# Fitting a nanobody to a phage connector protein

One tyrosine sits at the heart of this binding site, on a helix where all three of a nanobody's binding loops (CDR1, CDR2 and CDR3) reach it. It belongs to our target, a phage gp6-like head-tail connector protein from Bacillales.

Target: MKPEEVPVEMLEDFKARMRIFHKTEDKNLRRLLSSSYAAVQSTCGKFDIKNNIEGEELVFERARYAYYDSVEFFEPNFVRRLHAFGMSLVVLEDETV

Starting nanobody: QVQLVESGGGLVQAGGSLRLSCAASGFTGPIAAVHWYRQAPGKEREWVAAIIIRRGSTHYADSVKGRFTISRDNAKNTVYLQMNSLKPEDTAVYYCNVITLPPGQGFEDYWGQGTQVTVSS

This is the structural model for those sequences.
Amino acid sequence: MKPEEVPVEMLEDFKARMRIFHKTEDKNLRRLLSSSYAAVQSTCGKFDIKNNIEGEELVFERARYAYYDSVEFFEPNFVRRLHAFGMSLVVLEDETV
Amino acid sequence: QVQLVESGGGLVQAGGSLRLSCAASGFTGPIAAVHWYRQAPGKEREWVAAIIIRRGSTHYADSVKGRFTISRDNAKNTVYLQMNSLKPEDTAVYYCNVITLPPGQGFEDYWGQGTQVTVSS
Repeated sequence: MKPEEVPVEMLEDFKARMRIFHKTEDKNLRRLLSSSYAAVQSTCGKFDIKNNIEGEELVFERARYAYYDSVEFFEPNFVRRLHAFGMSLVVLEDETV
Repeated sequence: QVQLVESGGGLVQAGGSLRLSCAASGFTGPIAAVHWYRQAPGKEREWVAAIIIRRGSTHYADSVKGRFTISRDNAKNTVYLQMNSLKPEDTAVYYCNVITLPPGQGFEDYWGQGTQVTVSS
């Protein structure tokens, strides 16, 4: 997903979670969401963000950490959730055969 | 024990200045951001300013731009709100809000008890 492909609703939902009340960083926020989606998929496996509540939460949390210039803390802080989410994607694939 | 203490409020004449302080202690994770909010009697709480600690970027509500400045002490864990050219409509209880990034959670936020600012005409 390219930054320009990030839906307006997704951006506004992220801004609400972050309590960001200005528009001066919207282009940067789209970039952080795009890169965070790619990073979570690289760690956990591919998923459709519209159909995965936990996946979306992990993408938003990574983007939060990146916004705070603190991305190096994301994986250590979320190691159990990232592992569990990755396992859930494997289990779901096995069930669709 | 986590503690957030605002100070520096008081009574001041219109056109005057105050400096609020937000002193934070007892946090177990890094402080990511500090916000100031205010709430006037009978009104909803209103966002005033933010500082993103590691980036050093600052952001302000339109109603206070050019008059208020958020900053932090280089010794860290204390954030200031310098309020200049105060107006009666700035009268409110001012709260600091500290955001942290604790292990195993997305984030936590903490609120101080508030400090009263009263601007007389």

That tyrosine is Tyr68. Around it, the target offers more rings (Phe21, Tyr65, Tyr67, Phe73), acids (Glu25, Asp69, Glu72) and arginines (Arg19, Arg64).

Each round mutates the running best nanobody, initially the starting design. Numbering is sequential along each chain and follows no antibody scheme. Every structure and effect on binding here is a computer prediction, with nothing measured.

## Round 1: Arg55→Val and Asn97→His

In CDR2, Arg55 forms a salt bridge with target Glu25 and hydrogen-bonds to Tyr67's backbone. In CDR3, Asn97 grazes target Arg19. What do valine and histidine do here?

Result: They are predicted to weaken binding greatly. No reliable bound arrangement emerges, perhaps because valine lacks arginine's charge and reach, though the histidine may contribute.

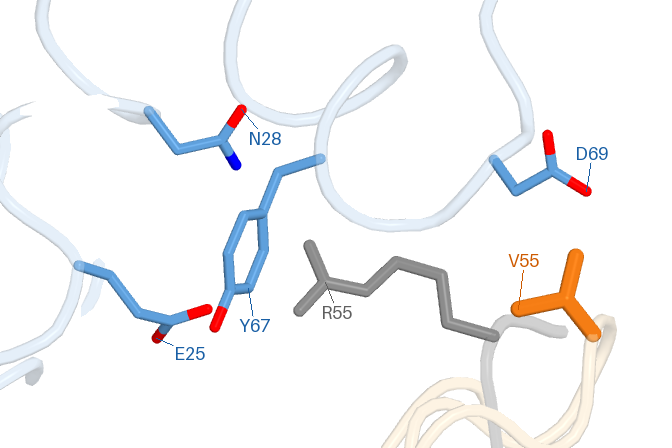
Arg55→Val, with the old side chain gray, the new one orange, and target Glu25, Tyr67 and Asp69 blue. Throughout, dashed lines are the polar contacts of just the one model drawn; the text goes by what most predictions agree on, which may be fewer bonds.

## Round 2: Pro103→Ile and Glu108→Gln

In CDR3, Pro103 brushes target Asn77, while Glu108 has no lasting contact. Does changing them matter?

Result: The pair is predicted to be harmless, with no clear gain. Both positions stay peripheral, which probably explains it.

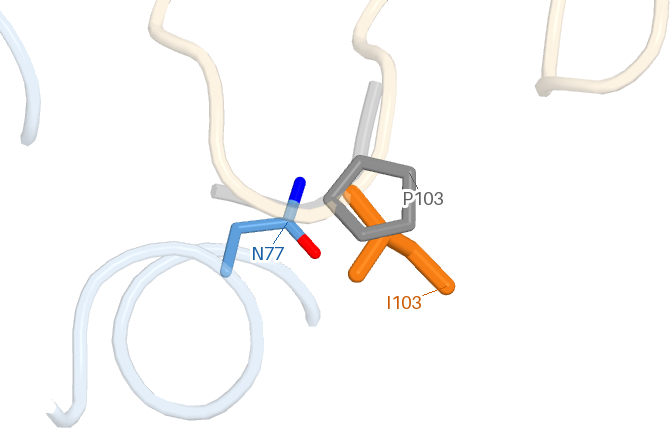
Pro103→Ile beside target Asn77.

## Round 3: Ile52→Tyr and Arg54→Tyr

In CDR2, Ile52 rests against target Tyr67 and Tyr68, while Arg54 pairs with target Glu72 and hydrogen-bonds to Asp69's backbone. How do two tyrosines compare?

Result: The complex is predicted to be severely destabilized, with no dependable pose. Crowding and lost charge pairing are both plausible causes.

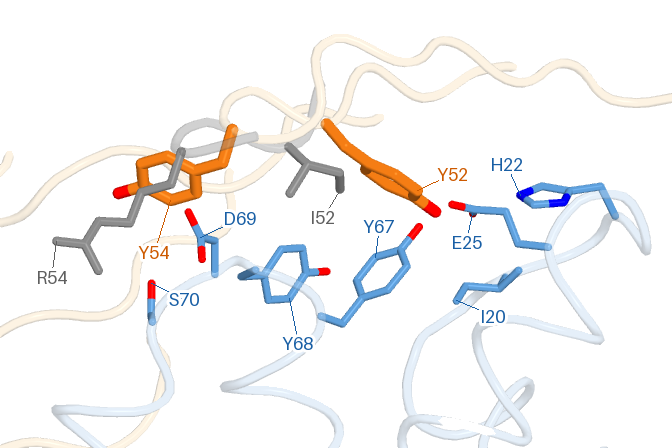
Ile52→Tyr and Arg54→Tyr near target Tyr67, Tyr68 and Asp69.

## Round 4: Ile99→Ala and Pro103→Gly

Ile99 lies against target Tyr68, and Pro103 skims target Asn77. What happens when both CDR3 residues shrink?

Result: Binding is predicted to weaken sharply. Ala99 hardly reaches Tyr68, and the loop loses backbone hydrogen bonds to target Tyr65 and Asn77, suggesting a less well supported CDR3.

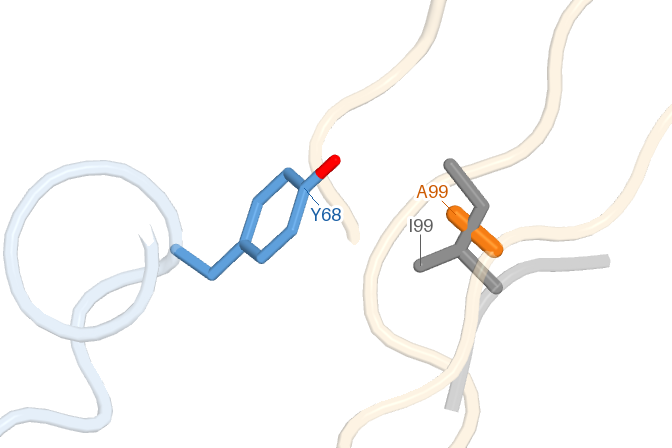
Ile99→Ala beside target Tyr68.

## Round 5: Ala32→Tyr and Pro102→Glu

CDR1's Ala32 touches target Tyr68, and the backbone of CDR3's Pro102 hydrogen-bonds to target Asn77. Do a ring and an acid suit these spots?

Result: Together they are predicted to be harmful. Tyr32 still meets Tyr68, but Glu102 makes no steady contact, and binder Gly106 loses its bond to target Tyr65. A loosened CDR3 may be responsible.

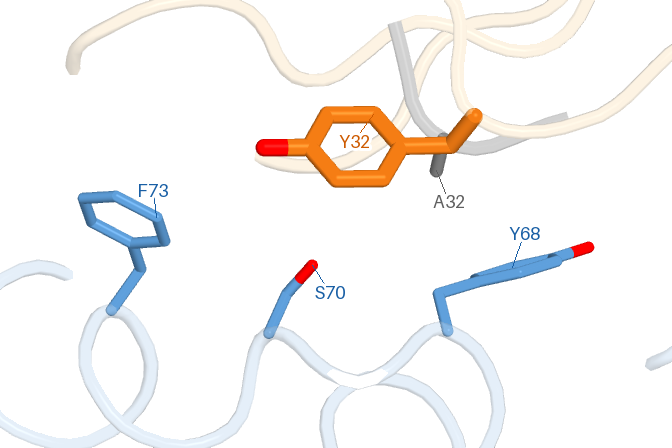
Ala32→Tyr with target Tyr68, Ser70 and Phe73.

## Round 6: Gly104→Lys and Phe107→Leu

Farther along CDR3, Gly104 just reaches target Asn77, and Phe107 leans on target Arg64. How do lysine and leucine fare?

Result: They are predicted to weaken binding. Leu107 contacts Arg64 and Tyr68, but Lys104 adds little, and binder Gly106 again releases target Tyr65. The loop may miss glycine's flexibility or phenylalanine's broad face.

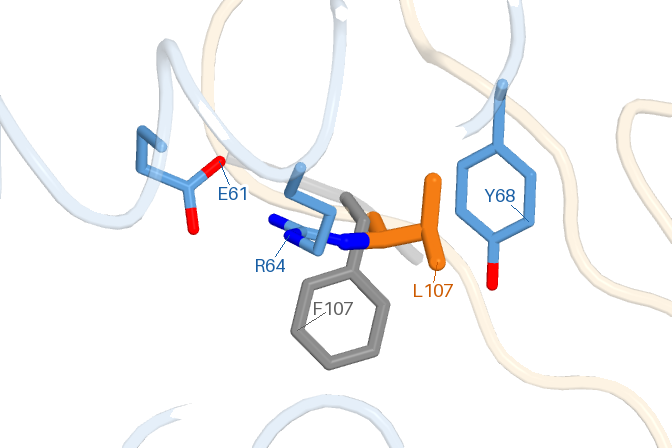
Phe107→Leu with target Glu61, Arg64 and Tyr68.

## Round 7: Ile52→Tyr and Asp109→Tyr

Ile52 contacts target Tyr67 and Tyr68, and CDR3's Asp109 forms a salt bridge with target Arg19. What if both become tyrosine?

Result: A large destabilization is predicted. Tyr52 hydrogen-bonds to target Tyr67 and Tyr109 to target Arg64, but these gains apparently cannot repay the lost salt bridge and CDR3 backbone bonds.

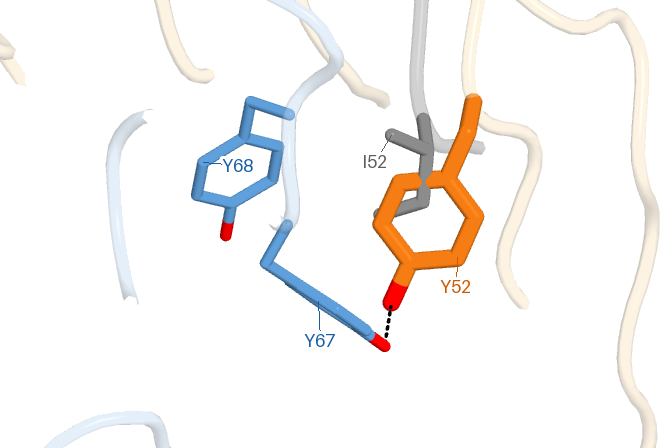
Ile52→Tyr beside target Tyr67 and Tyr68.

## Round 8: Arg55→Tyr and Ile99→Leu

Arg55 engages target Glu25, Tyr67 and Asp69, while Ile99 touches target Tyr68. What do a ring and a differently branched side chain bring?

Result: This pair is predicted to be very harmful. Leu99 still meets Tyr68, but Tyr55 keeps only the packing against Asp69. As in round 1, losing a positive charge beside target acids is a likely factor.

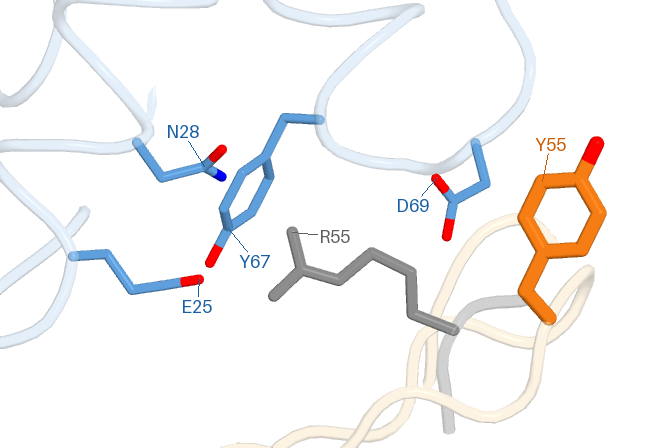
Arg55→Tyr with target Glu25, Tyr67 and Asp69.

## Round 9: Ile52→Val and Arg54→Gly

Ile52 spans target Tyr67 and Tyr68, and Arg54 holds target Asp69 and Glu72. How does CDR2 respond to smaller residues?

Result: Binding is predicted to weaken greatly. Val52 retains only Tyr68, and Gly54 gives up the salt bridge and hydrogen bond, probably leaving the loop too little grip.

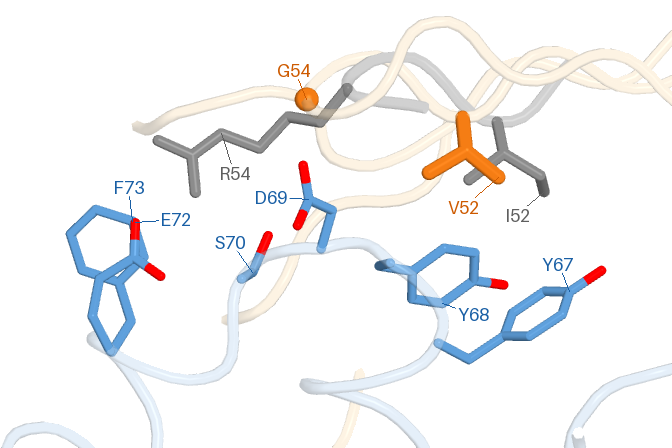
Ile52→Val and Arg54→Gly near target Tyr67, Tyr68, Asp69 and Glu72.

## Round 10: Ala33→Asp and Leu101→Pro

CDR1's Ala33 and CDR3's Leu101 both touch target Tyr68, with Leu101 also on target Tyr65. What do an acid and a proline change?

Result: They are predicted to destabilize the complex strongly. Asp33 hydrogen-bonds to Tyr68, but Pro101 leaves both rings, and binder Arg54 loses target Glu72. Burying a charge and removing hydrophobic packing could each be costly.

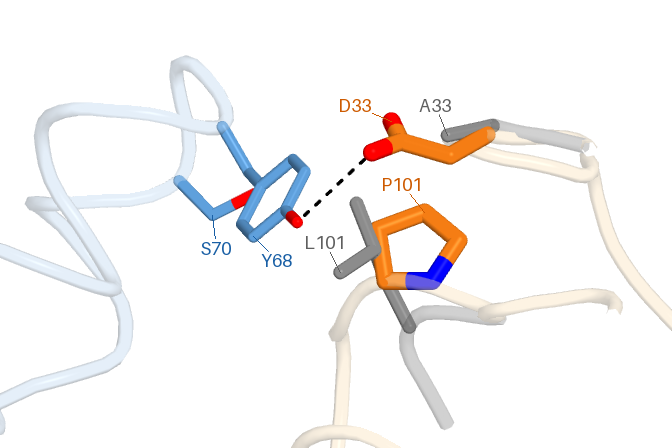
Ala33→Asp and Leu101→Pro near target Tyr68 and Ser70, with the old binder overlaid on the new pose.

## Round 11: Gly106→Asn and Asp109→Tyr

In CDR3, Gly106's backbone bonds to target Tyr65, and Asp109 pairs with target Arg19. How do larger polar residues perform?

Result: Weaker binding is predicted. Both newcomers hydrogen-bond to target Arg64, and Asn106 also to Tyr65. Losing the Arg19 salt bridge and a backbone bond to target Asn77 seems to outweigh that.

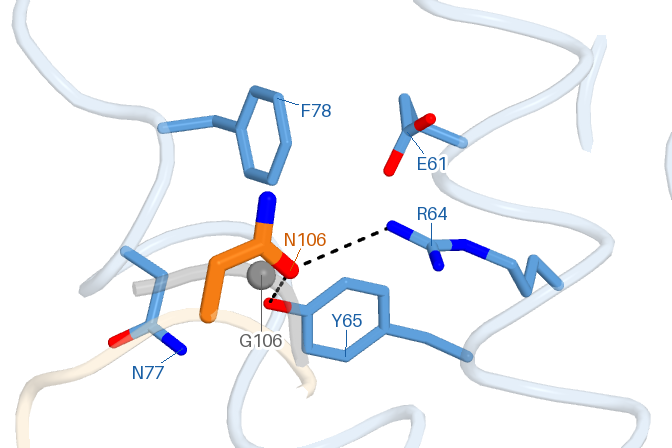
Gly106→Asn near target Arg64, Tyr65 and Asn77, with the old binder overlaid on the new pose.

## Round 12: Ala32→Val and Pro102→Ser

Ala32 sits against target Tyr68, and Pro102's backbone bonds to target Asn77. What about valine and serine?

Result: The pair is predicted to strengthen binding and becomes the running best. Val32 keeps Tyr68, while Ser102 only brushes Asn77. Binder Arg55 gains a salt bridge to target Asp69, and binder His59 hydrogen-bonds to target Thr24 and Glu25, although binder Ile99 and Leu101 leave Tyr68. The benefit may come from the interface resettling, and neither mutation can claim it alone.

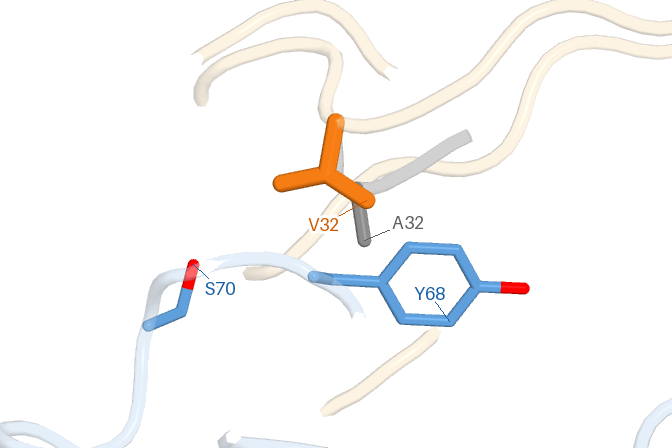
Ala32→Val beside target Tyr68 and Ser70.

## Round 13: Ile52→Val and Leu101→Phe

Leu101 now lies against target Tyr65 and Phe73, and Ile52 remains on target Tyr67 and Tyr68. What if the first grows and the second shrinks?

Result: The change is predicted to be harmful. Both keep their partners, and Phe101 adds target Ser70. However, the CDR2 arginines lose salt bridges to target Glu72 and Asp69, which may explain the decline.

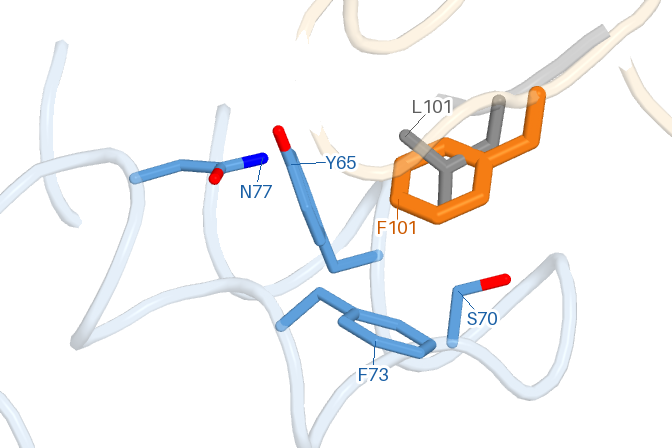
Leu101→Phe with target Tyr65, Ser70 and Phe73.

## Round 14: Gly106→Asp and Phe107→Leu

In the running best, Gly106 skims target Tyr65 and Asn77, while Phe107 covers target Arg64, Tyr65 and Tyr68. How do aspartate and leucine compare?

Result: They are predicted to weaken binding substantially. Asp106 hydrogen-bonds to Asn77, but Leu107 misses Tyr68, and binder Leu101 and Pro103 slip off target Tyr65 and Phe73, respectively. Poorer packing on these rings is a plausible cause.

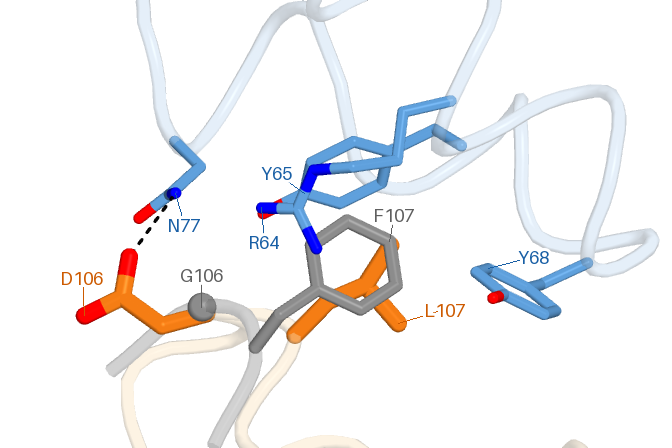
Gly106→Asp and Phe107→Leu with target Arg64, Tyr65, Tyr68 and Asn77.

## Round 15: Val32→Leu and Asp109→Tyr

Val32 touches target Tyr68, and Asp109 still pairs with target Arg19. What does extra bulk do?

Result: It is predicted to destabilize the complex. Leu32 keeps Tyr68, while Tyr109 trades the salt bridge for a hydrogen bond to target Arg64. Three different pairs containing Asp109→Tyr have now lost ground, suggesting that the bridge matters.

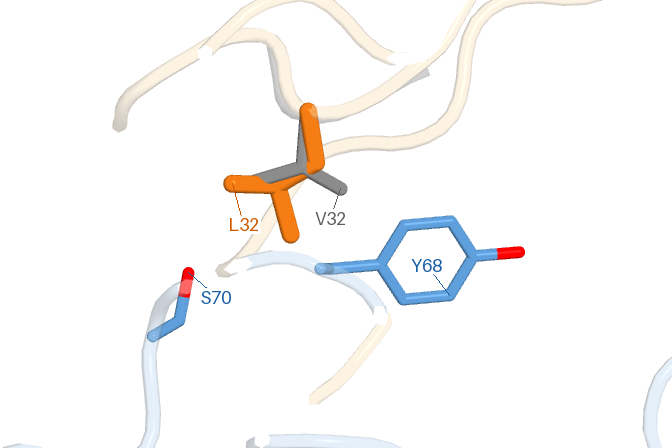
Val32→Leu beside target Tyr68 and Ser70.

## Round 16: Val34→Met and Pro103→Ile

CDR1's Val34 has no consistent target contact, while Pro103 now rests on target Phe73. What do methionine and isoleucine offer?

Result: The mutations are predicted to be helpful, and both join the running best. Met34 stays off the target, Ile103 reaches target Phe73 and Pro76, and binder Ser102 gains a backbone bond to target Asn77. Pro103→Ile was part of a neutral pair in round 2, so its value may depend on the resettled loop, or Met34 may act indirectly.

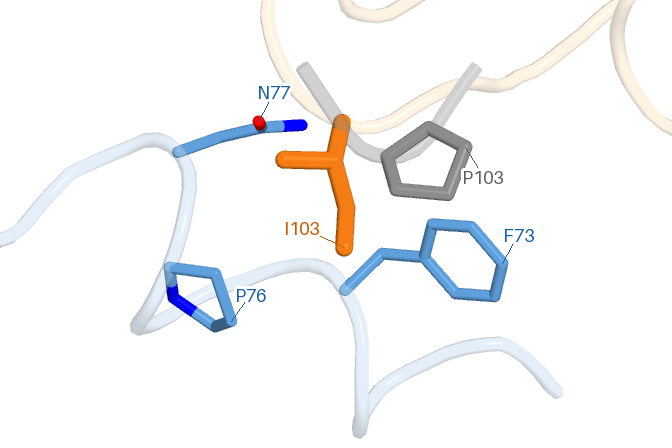
Pro103→Ile with target Phe73, Pro76 and Asn77.

## Round 17: Pro30→Ile and Ile53→Thr

CDR1's Pro30 now only grazes target Phe73, and CDR2's Ile53 has no regular partner on the target. How do isoleucine and threonine fare?

Result: The pair is predicted to stabilize the complex and is carried forward. Ile30 settles against Phe73, and binder Arg54 adds a hydrogen bond to target Ser70. Fuller cover of the ring is a likely reason, though Thr53, itself without steady contact, could influence neighboring Arg54.

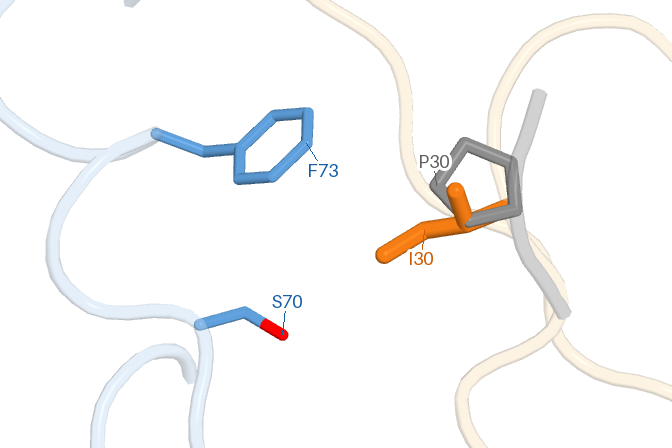
Pro30→Ile beside target Ser70 and Phe73.

## The overall best

Round 17's design is the overall best and is predicted to bind far more strongly than the start. It carries Pro30→Ile, Ala32→Val, Val34→Met, Ile53→Thr, Pro102→Ser and Pro103→Ile.

Final nanobody: QVQLVESGGGLVQAGGSLRLSCAASGFTGIIVAMHWYRQAPGKEREWVAAIITRRGSTHYADSVKGRFTISRDNAKNTVYLQMNSLKPEDTAVYYCNVITLSIGQGFEDYWGQGTQVTVSS

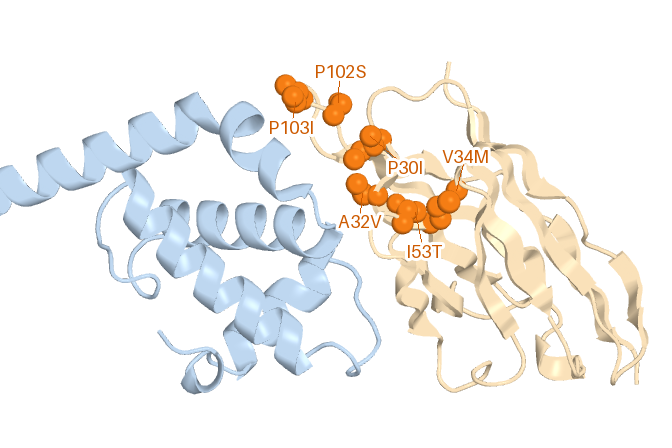
The final complex, with the target pale blue, the binder pale orange and side chains that differ from the start as orange spheres.

## What this target wants

Because every round changes two residues, lessons about single positions are inferences.

The predictions favor modestly sized hydrophobic side chains over the target's rings. Binder Val32, Ala33 and Ile52 surround target Tyr68, while binder Ile30, Leu101 and Ile103 cover target Phe73. Aromatics serve elsewhere: binder Phe107 spans target Arg64, Tyr65 and Tyr68, and framework Trp47, never varied, lies on target Phe21 and His22.

They also favor complementary charges: arginines at binder positions 54 and 55 facing target Glu25, Asp69 and Glu72, and aspartate at 109 facing target Arg19. Hydrogen bonds complete the interface, from binder His59 to target Thr24 and Glu25, and from the CDR3 backbone to target Asn77.

The predictions argue against removing those charges, swapping Ile52 for tyrosine or valine, going larger than valine at 32, or replacing Phe107 with leucine. A new hydrogen bond is no guarantee of progress: several designs gain one while losing a salt bridge or ring packing, and are predicted to bind more weakly.